# Side-chain changes in a nanobody against a P-II family nitrogen regulator

The target was a P-II family nitrogen regulator from Gammaproteobacteria.

Target sequence: MKEIKAYIRQPMTDAVVDALEAMPGIPGVAVTPTYGFGHVVDDGQTARVEMTRLEIEVPDAIADSVVDCVREHARTGAGHVGDGRIYVTELARAVRIADGAEGEAAF

Starting nanobody, numbered sequentially rather than by an antibody scheme: QLQLVESGGGLVQAGGSLRLSCTASGSARRMGWFRQGPGKEREFVAYIRTRDGIIYYADSVKGRFTISRDNAKNTLYLQMNSLKSEDTAVYYCAASVWSDGMYNKVWGKGTRVTVSS

All structures and binding effects here were computed, not measured, and may be mistaken.

## The target's helix end, loop and strand

The first mutant was K105->V. The binder's lysine hydrogen-bonded to the backbone of target E21, M23 and I26, where a helix runs into a loop, and its own backbone paired with target P27. The change was predicted to be harmful. Valine kept the pairing and rested against P27, but the side-chain hydrogen bonds vanished, which probably explained the loss. Binder R42 and W107 also left target P24.

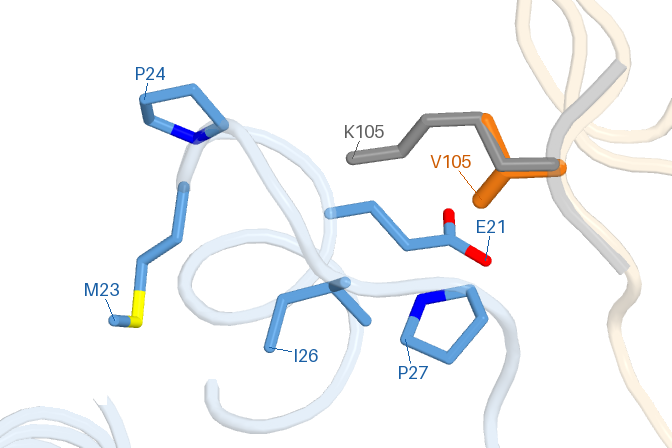
K105->V near target E21, M23, P24, I26 and P27, with the old side chain gray, the new one orange and target residues blue. Dashes in these pictures mark polar contacts in a single prediction; some don't hold up in repeat predictions, and the text doesn't count them.

M102->Y replaced a methionine that lay against V29 and A30 on a target strand. This mutant underperformed the starting design in silico. Tyrosine kept those contacts, reached target G28 and hydrogen-bonded to target E57, so the contacts did not explain the result.

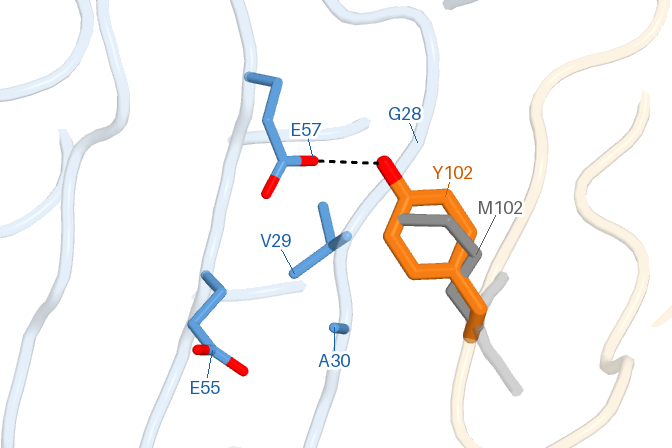
M102->Y beside target G28, V29, A30 and E57.

S96->G removed a hydroxyl that hydrogen-bonded to target E21. The result was a far poorer predicted binder, which could not be placed on the target with confidence. The missing hydrogen bond or glycine's extra flexibility may have been responsible, but there was no reliable structure to check.

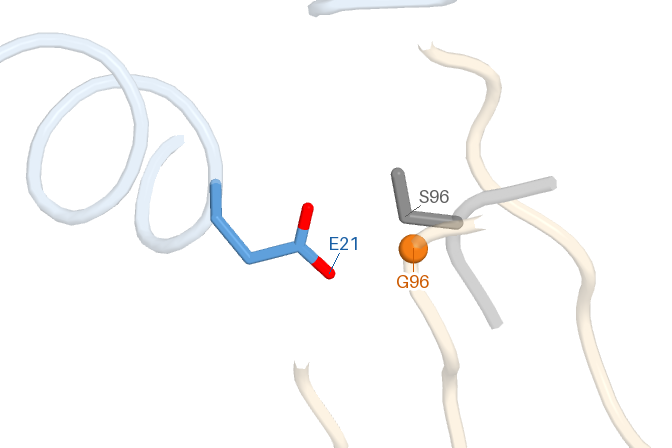
S96->G next to target E21.

K105->L put leucine in place of the lysine that bonded to the backbone of target E21, M23, I26 and P27. It underperformed in silico, leaving the starting design as the running best. Leucine touched E21 and kept the P27 pairing, while binder F34, R42 and W107 lost target P24. As with valine, the likely problem was a side chain unable to donate hydrogen bonds.

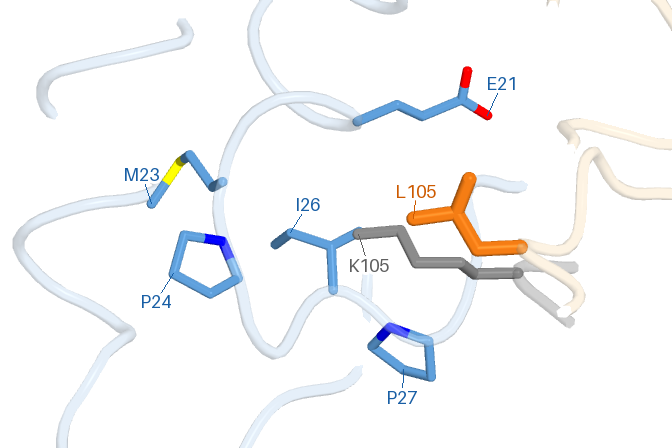
K105->L with target E21, M23, P24, I26 and P27.

M102->R exchanged the methionine on target V29 and A30 for arginine. The change was predicted to be helpful, and this mutant became the running best. Arginine lay along target G28 and A30, formed a salt bridge with target E57 and hydrogen-bonded to the backbone of target F107. Tyrosine had also reached E57 without benefit, which suggested that the positive charge mattered.

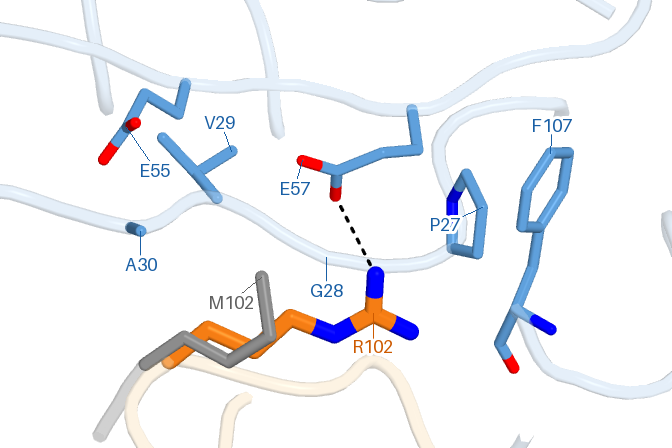
M102->R among target G28, A30, E57 and F107.

## The acidic helix and the loop after it

R49->Y and G101->Y came together. Binder R49 had salt bridges to D14 and D18 on the target helix, while binder G101 only grazed target A30. The pair was predicted to be very harmful and was dropped. Y49 touched and hydrogen-bonded to D18, Y101 merely brushed target A30 and V31, and binder R51 lost its bridge to D14. Removing positive charge beside the aspartates was a plausible cause, although replacing the glycine could also have strained the binder's loop.

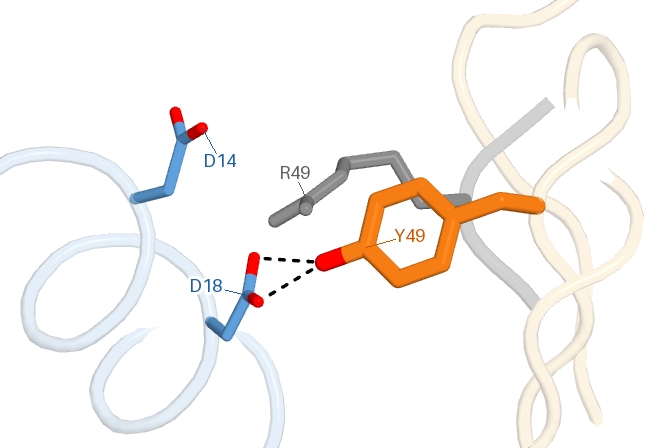
R49->Y facing target D14 and D18.

K105->R lengthened the basic side chain that bonded to the backbone of target E21, M23 and I26. It was predicted to be harmless but no improvement, so lysine stayed. Arginine kept the bonds to E21 and M23, lost I26, and both paired with and leaned on target P27. Another positively charged donor could apparently do much the same job.

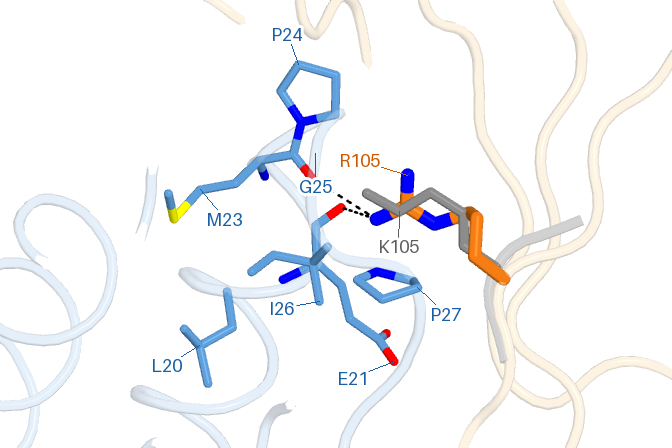
K105->R beside target E21, M23, I26 and P27.

K105->L, now alongside binder R102, again removed the amine that bonded to the backbone of target E21, M23 and I26. This mutant was a poorer predicted binder than the running best. Leucine touched E21, but even the backbone pairing with target P27 disappeared, and binder F34 and R42 left target P24. New salt bridges from binder R29 to target D18 and E21 seemingly could not compensate.

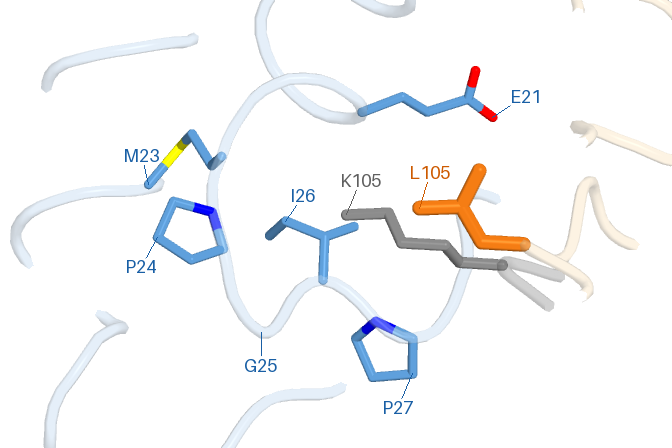
K105->L near target E21 and the loop from M23 to P27.

R30->K and Y56->K were made in one mutant. Binder R30 had touched and formed salt bridges with target D18 and E21, and binder Y56 had lain against D18 with a hydrogen bond. The mutant outperformed the running best in silico, and both changes were carried forward. K30 kept the bridges, while K56 made no lasting target contact. Binder R29 gained bridges to D18 and E21, and binder Y47 a hydrogen bond to D18. The changes may have given these neighbors room, but neither could be credited alone.

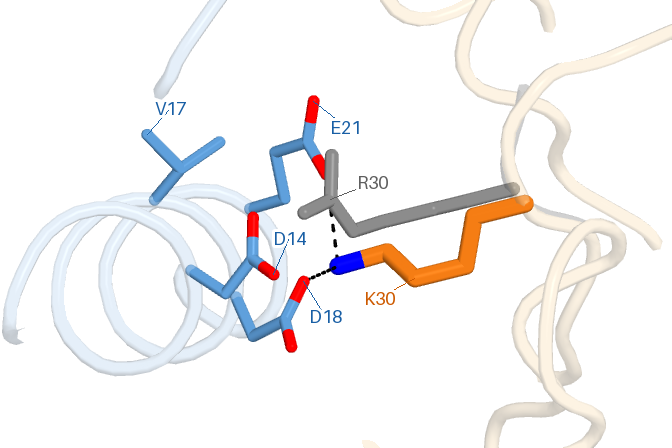
R30->K against target D14, V17, D18 and E21.

K105->R was tried on this new running best, where lysine touched target E21 and bonded to the backbone of E21, M23, I26 and P27. Predicted binding was about the same, and the change was not kept. Arginine traded the bond to I26 for one to target P24, which looked like an even exchange.

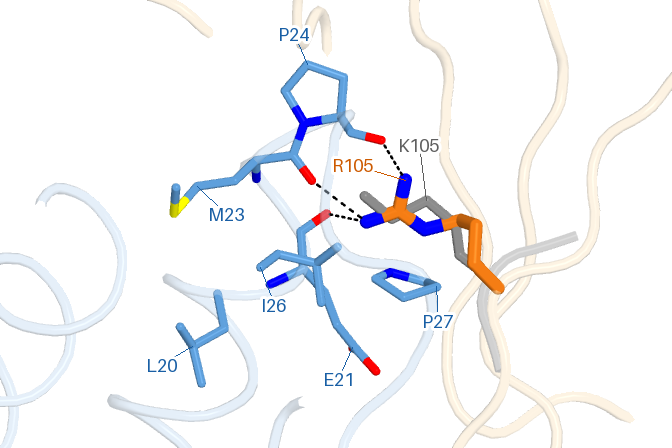
K105->R with target E21, M23, P24, I26 and P27.

K30->M and R49->H replaced a lysine that bridged to target D18 and E21 and an arginine that bridged to D18 and touched target D14. Together they were predicted to be neutral, and the running best stood. M30 rested on E21, H49 touched and hydrogen-bonded to D18, and binder R51 lost its bridge to D14. These salt bridges may have been dispensable, or a gain from one change may have hidden a loss from the other.

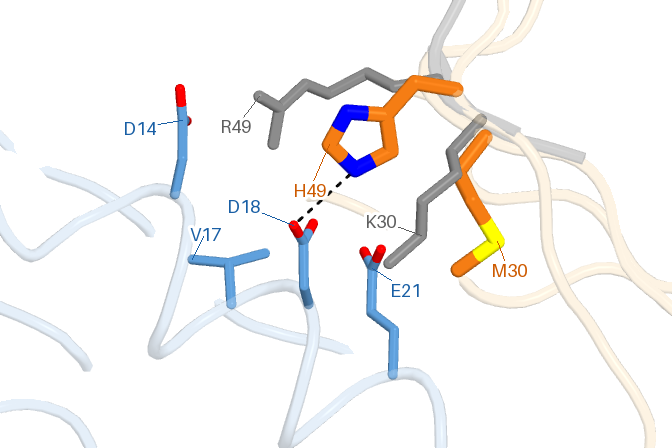
K30->M and R49->H along target D14, V17, D18 and E21.

R51->K altered a residue that formed a salt bridge with target D14. The mutant roughly matched the running best in silico and was not adopted. Lysine made the same bridge, so arginine's particular shape seemed unnecessary.

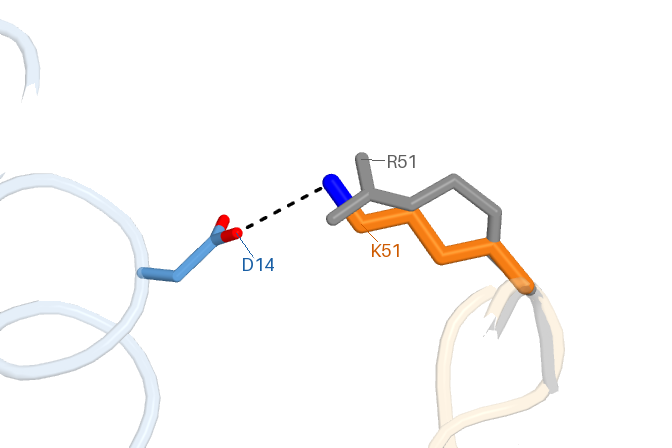
R51->K next to target D14.

K30->S shortened the side chain that bridged to target D18 and E21 and lay against E21. This gave a better predicted binder and the new running best. Serine hydrogen-bonded to E21, while binder R29 settled against target V17 and E21, and binder R49 against D18. A small polar residue probably let the surrounding arginines fit the helix more closely, outweighing the lost salt bridges.

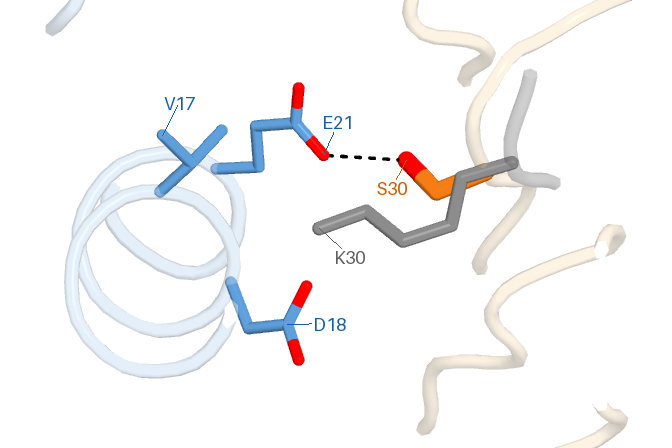
K30->S facing target V17, D18 and E21.

K105->R was then made with binder S30 in place, where lysine still bonded to the backbone of target E21, M23, I26 and P27. It made no clear difference in silico, and lysine was retained. Arginine again reached target P24 instead of I26, and binder R102 picked up a bond to the backbone of target F107. The loop appeared to accept either basic residue.

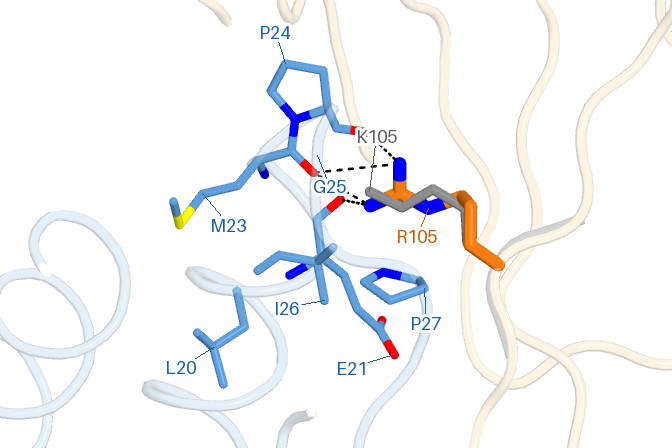
K105->R beside target E21 and loop residues M23 to P27.

R29->L and G101->L were combined. By now binder R29 bridged to target D14, D18 and E21 and lay against V17 and E21, whereas binder G101 hardly reached target A30. The mutant underperformed badly in silico. L29 had no stable target contact, L101 still only skimmed A30, and binder D52 ended up near the like-charged D14. Losing the arginine's network was a likely cause, but position 101 was never changed alone, so its share remained unknown.

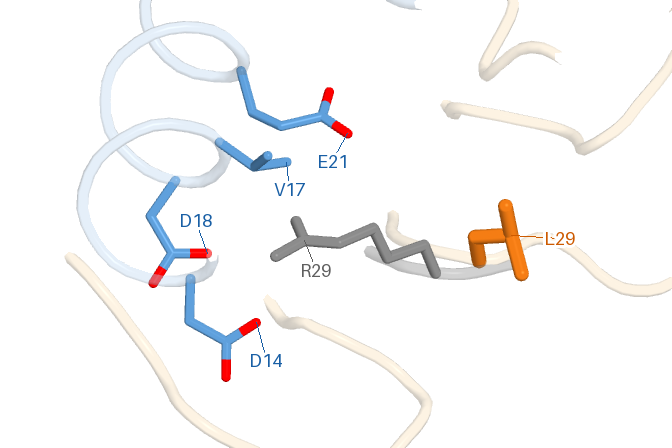
R29->L opposite target D14, V17, D18 and E21.

S30->E and R49->K changed the serine that hydrogen-bonded to target E21 and the arginine that lay on target D14 and D18, bridging to D18. The mutant was a much poorer predicted binder. K49 bridged to both aspartates, but E30 put a negative charge close to D18 and E21. Binder Y47 also lost its bond to D18, and binder R51 its bridge to D14. Repulsion from E30 seemed the likelier cause, though the pair did not isolate it.

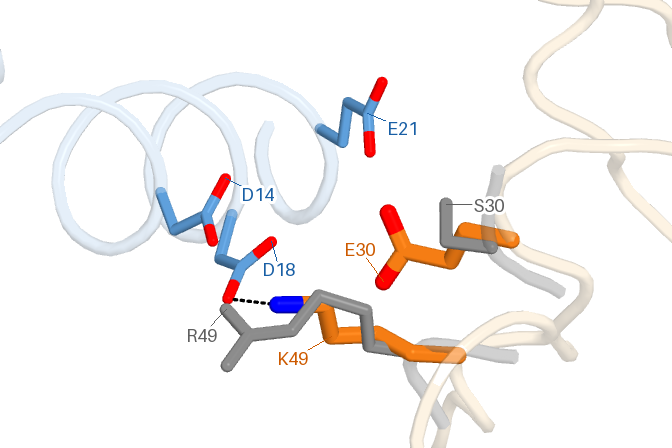
S30->E and R49->K near target D14, D18 and E21.

R51->S took away the charge that paired with target D14. It was predicted to be harmless, though not an improvement, so arginine stayed. Serine made no consistent target contact, suggesting that this bridge contributed little, as is common when solvent competes for the charges.

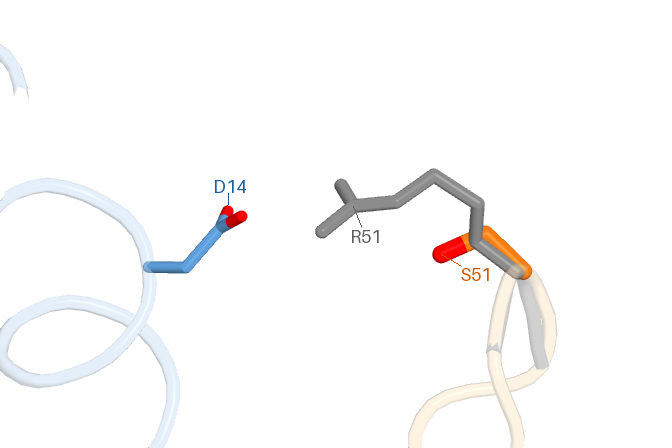
R51->S beside target D14.

## The strand edge at target V29 and V31

Y103->F removed the hydroxyl from a tyrosine that rested on target V31 and paired its backbone with target V29. The mutant performed about as well as the running best in silico and was not carried forward. Phenylalanine kept both interactions, so the hydroxyl appeared to add little.

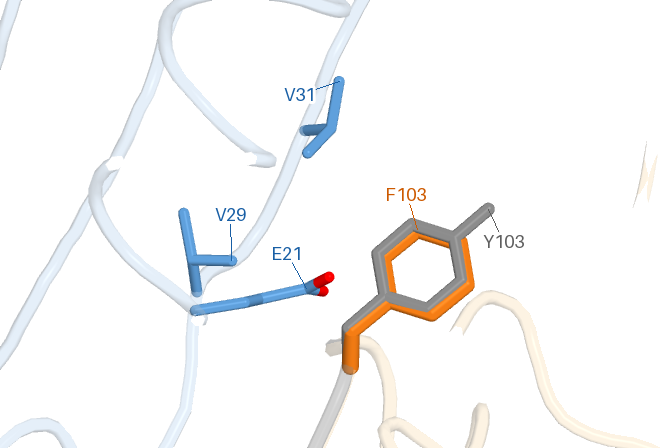
Y103->F with target E21, V29 and V31.

Y103->L put an aliphatic side chain in place of the same ring on target V31. This change was predicted to be harmful. Leucine kept the backbone bond to target V29 but leaned on V29 instead of V31. An aromatic ring probably supplied reach and surface that leucine lacked.

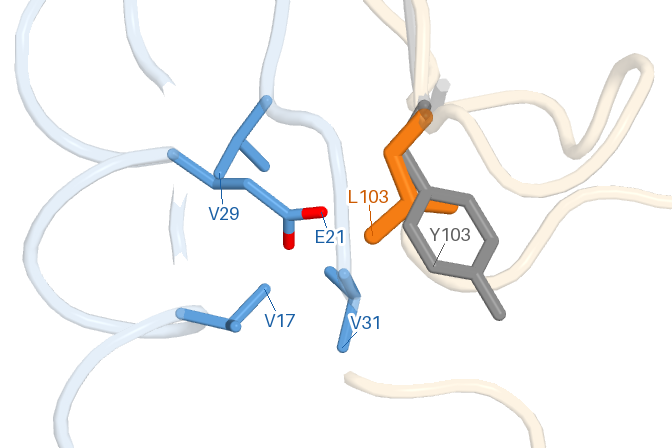
Y103->L among target V17, E21, V29 and V31.

## The whole interface

The best design overall was the K30->S mutant, which differed from the start by R30->S, Y56->K and M102->R. It was a far better predicted binder than the starting design, and its interface was modelled with confidence.

Final sequence: QLQLVESGGGLVQAGGSLRLSCTASGSARSMGWFRQGPGKEREFVAYIRTRDGIIKYADSVKGRFTISRDNAKNTLYLQMNSLKSEDTAVYYCAASVWSDGRYNKVWGKGTRVTVSS

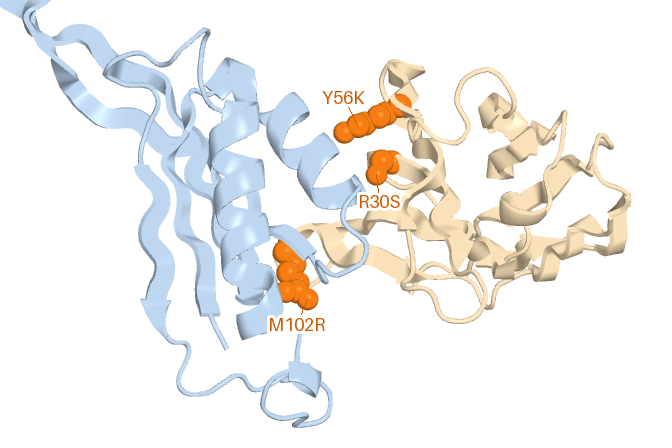
The final complex, with the target pale blue, the binder pale orange and the side chains that differ from the start as orange spheres.

Against the target's acidic D14, D18 and E21, the predictions favored a positive binder surface interspersed with small hydrogen-bonding residues: R29 spanning the helix, Y47 and R49 on D18, and S30 and S96 on E21. The charge at binder position 51 was optional. Along the target's loop, they favored lysine or arginine at binder position 105 to bond to the backbone, with binder F34, R42, F44 and W107, which were never varied, covering target A22 and P24. At the strands, they favored arginine at binder position 102 to reach target E57, and an aromatic ring at 103 to cover target V31.

The binder changes to avoid, by these predictions, were glycine at 96, valine or leucine at 105, tyrosine at 102 and leucine at 103. Leucine at 29, glutamate at 30, tyrosine at 49 and bulky residues at 101 were also suspect, although each was seen only alongside another change.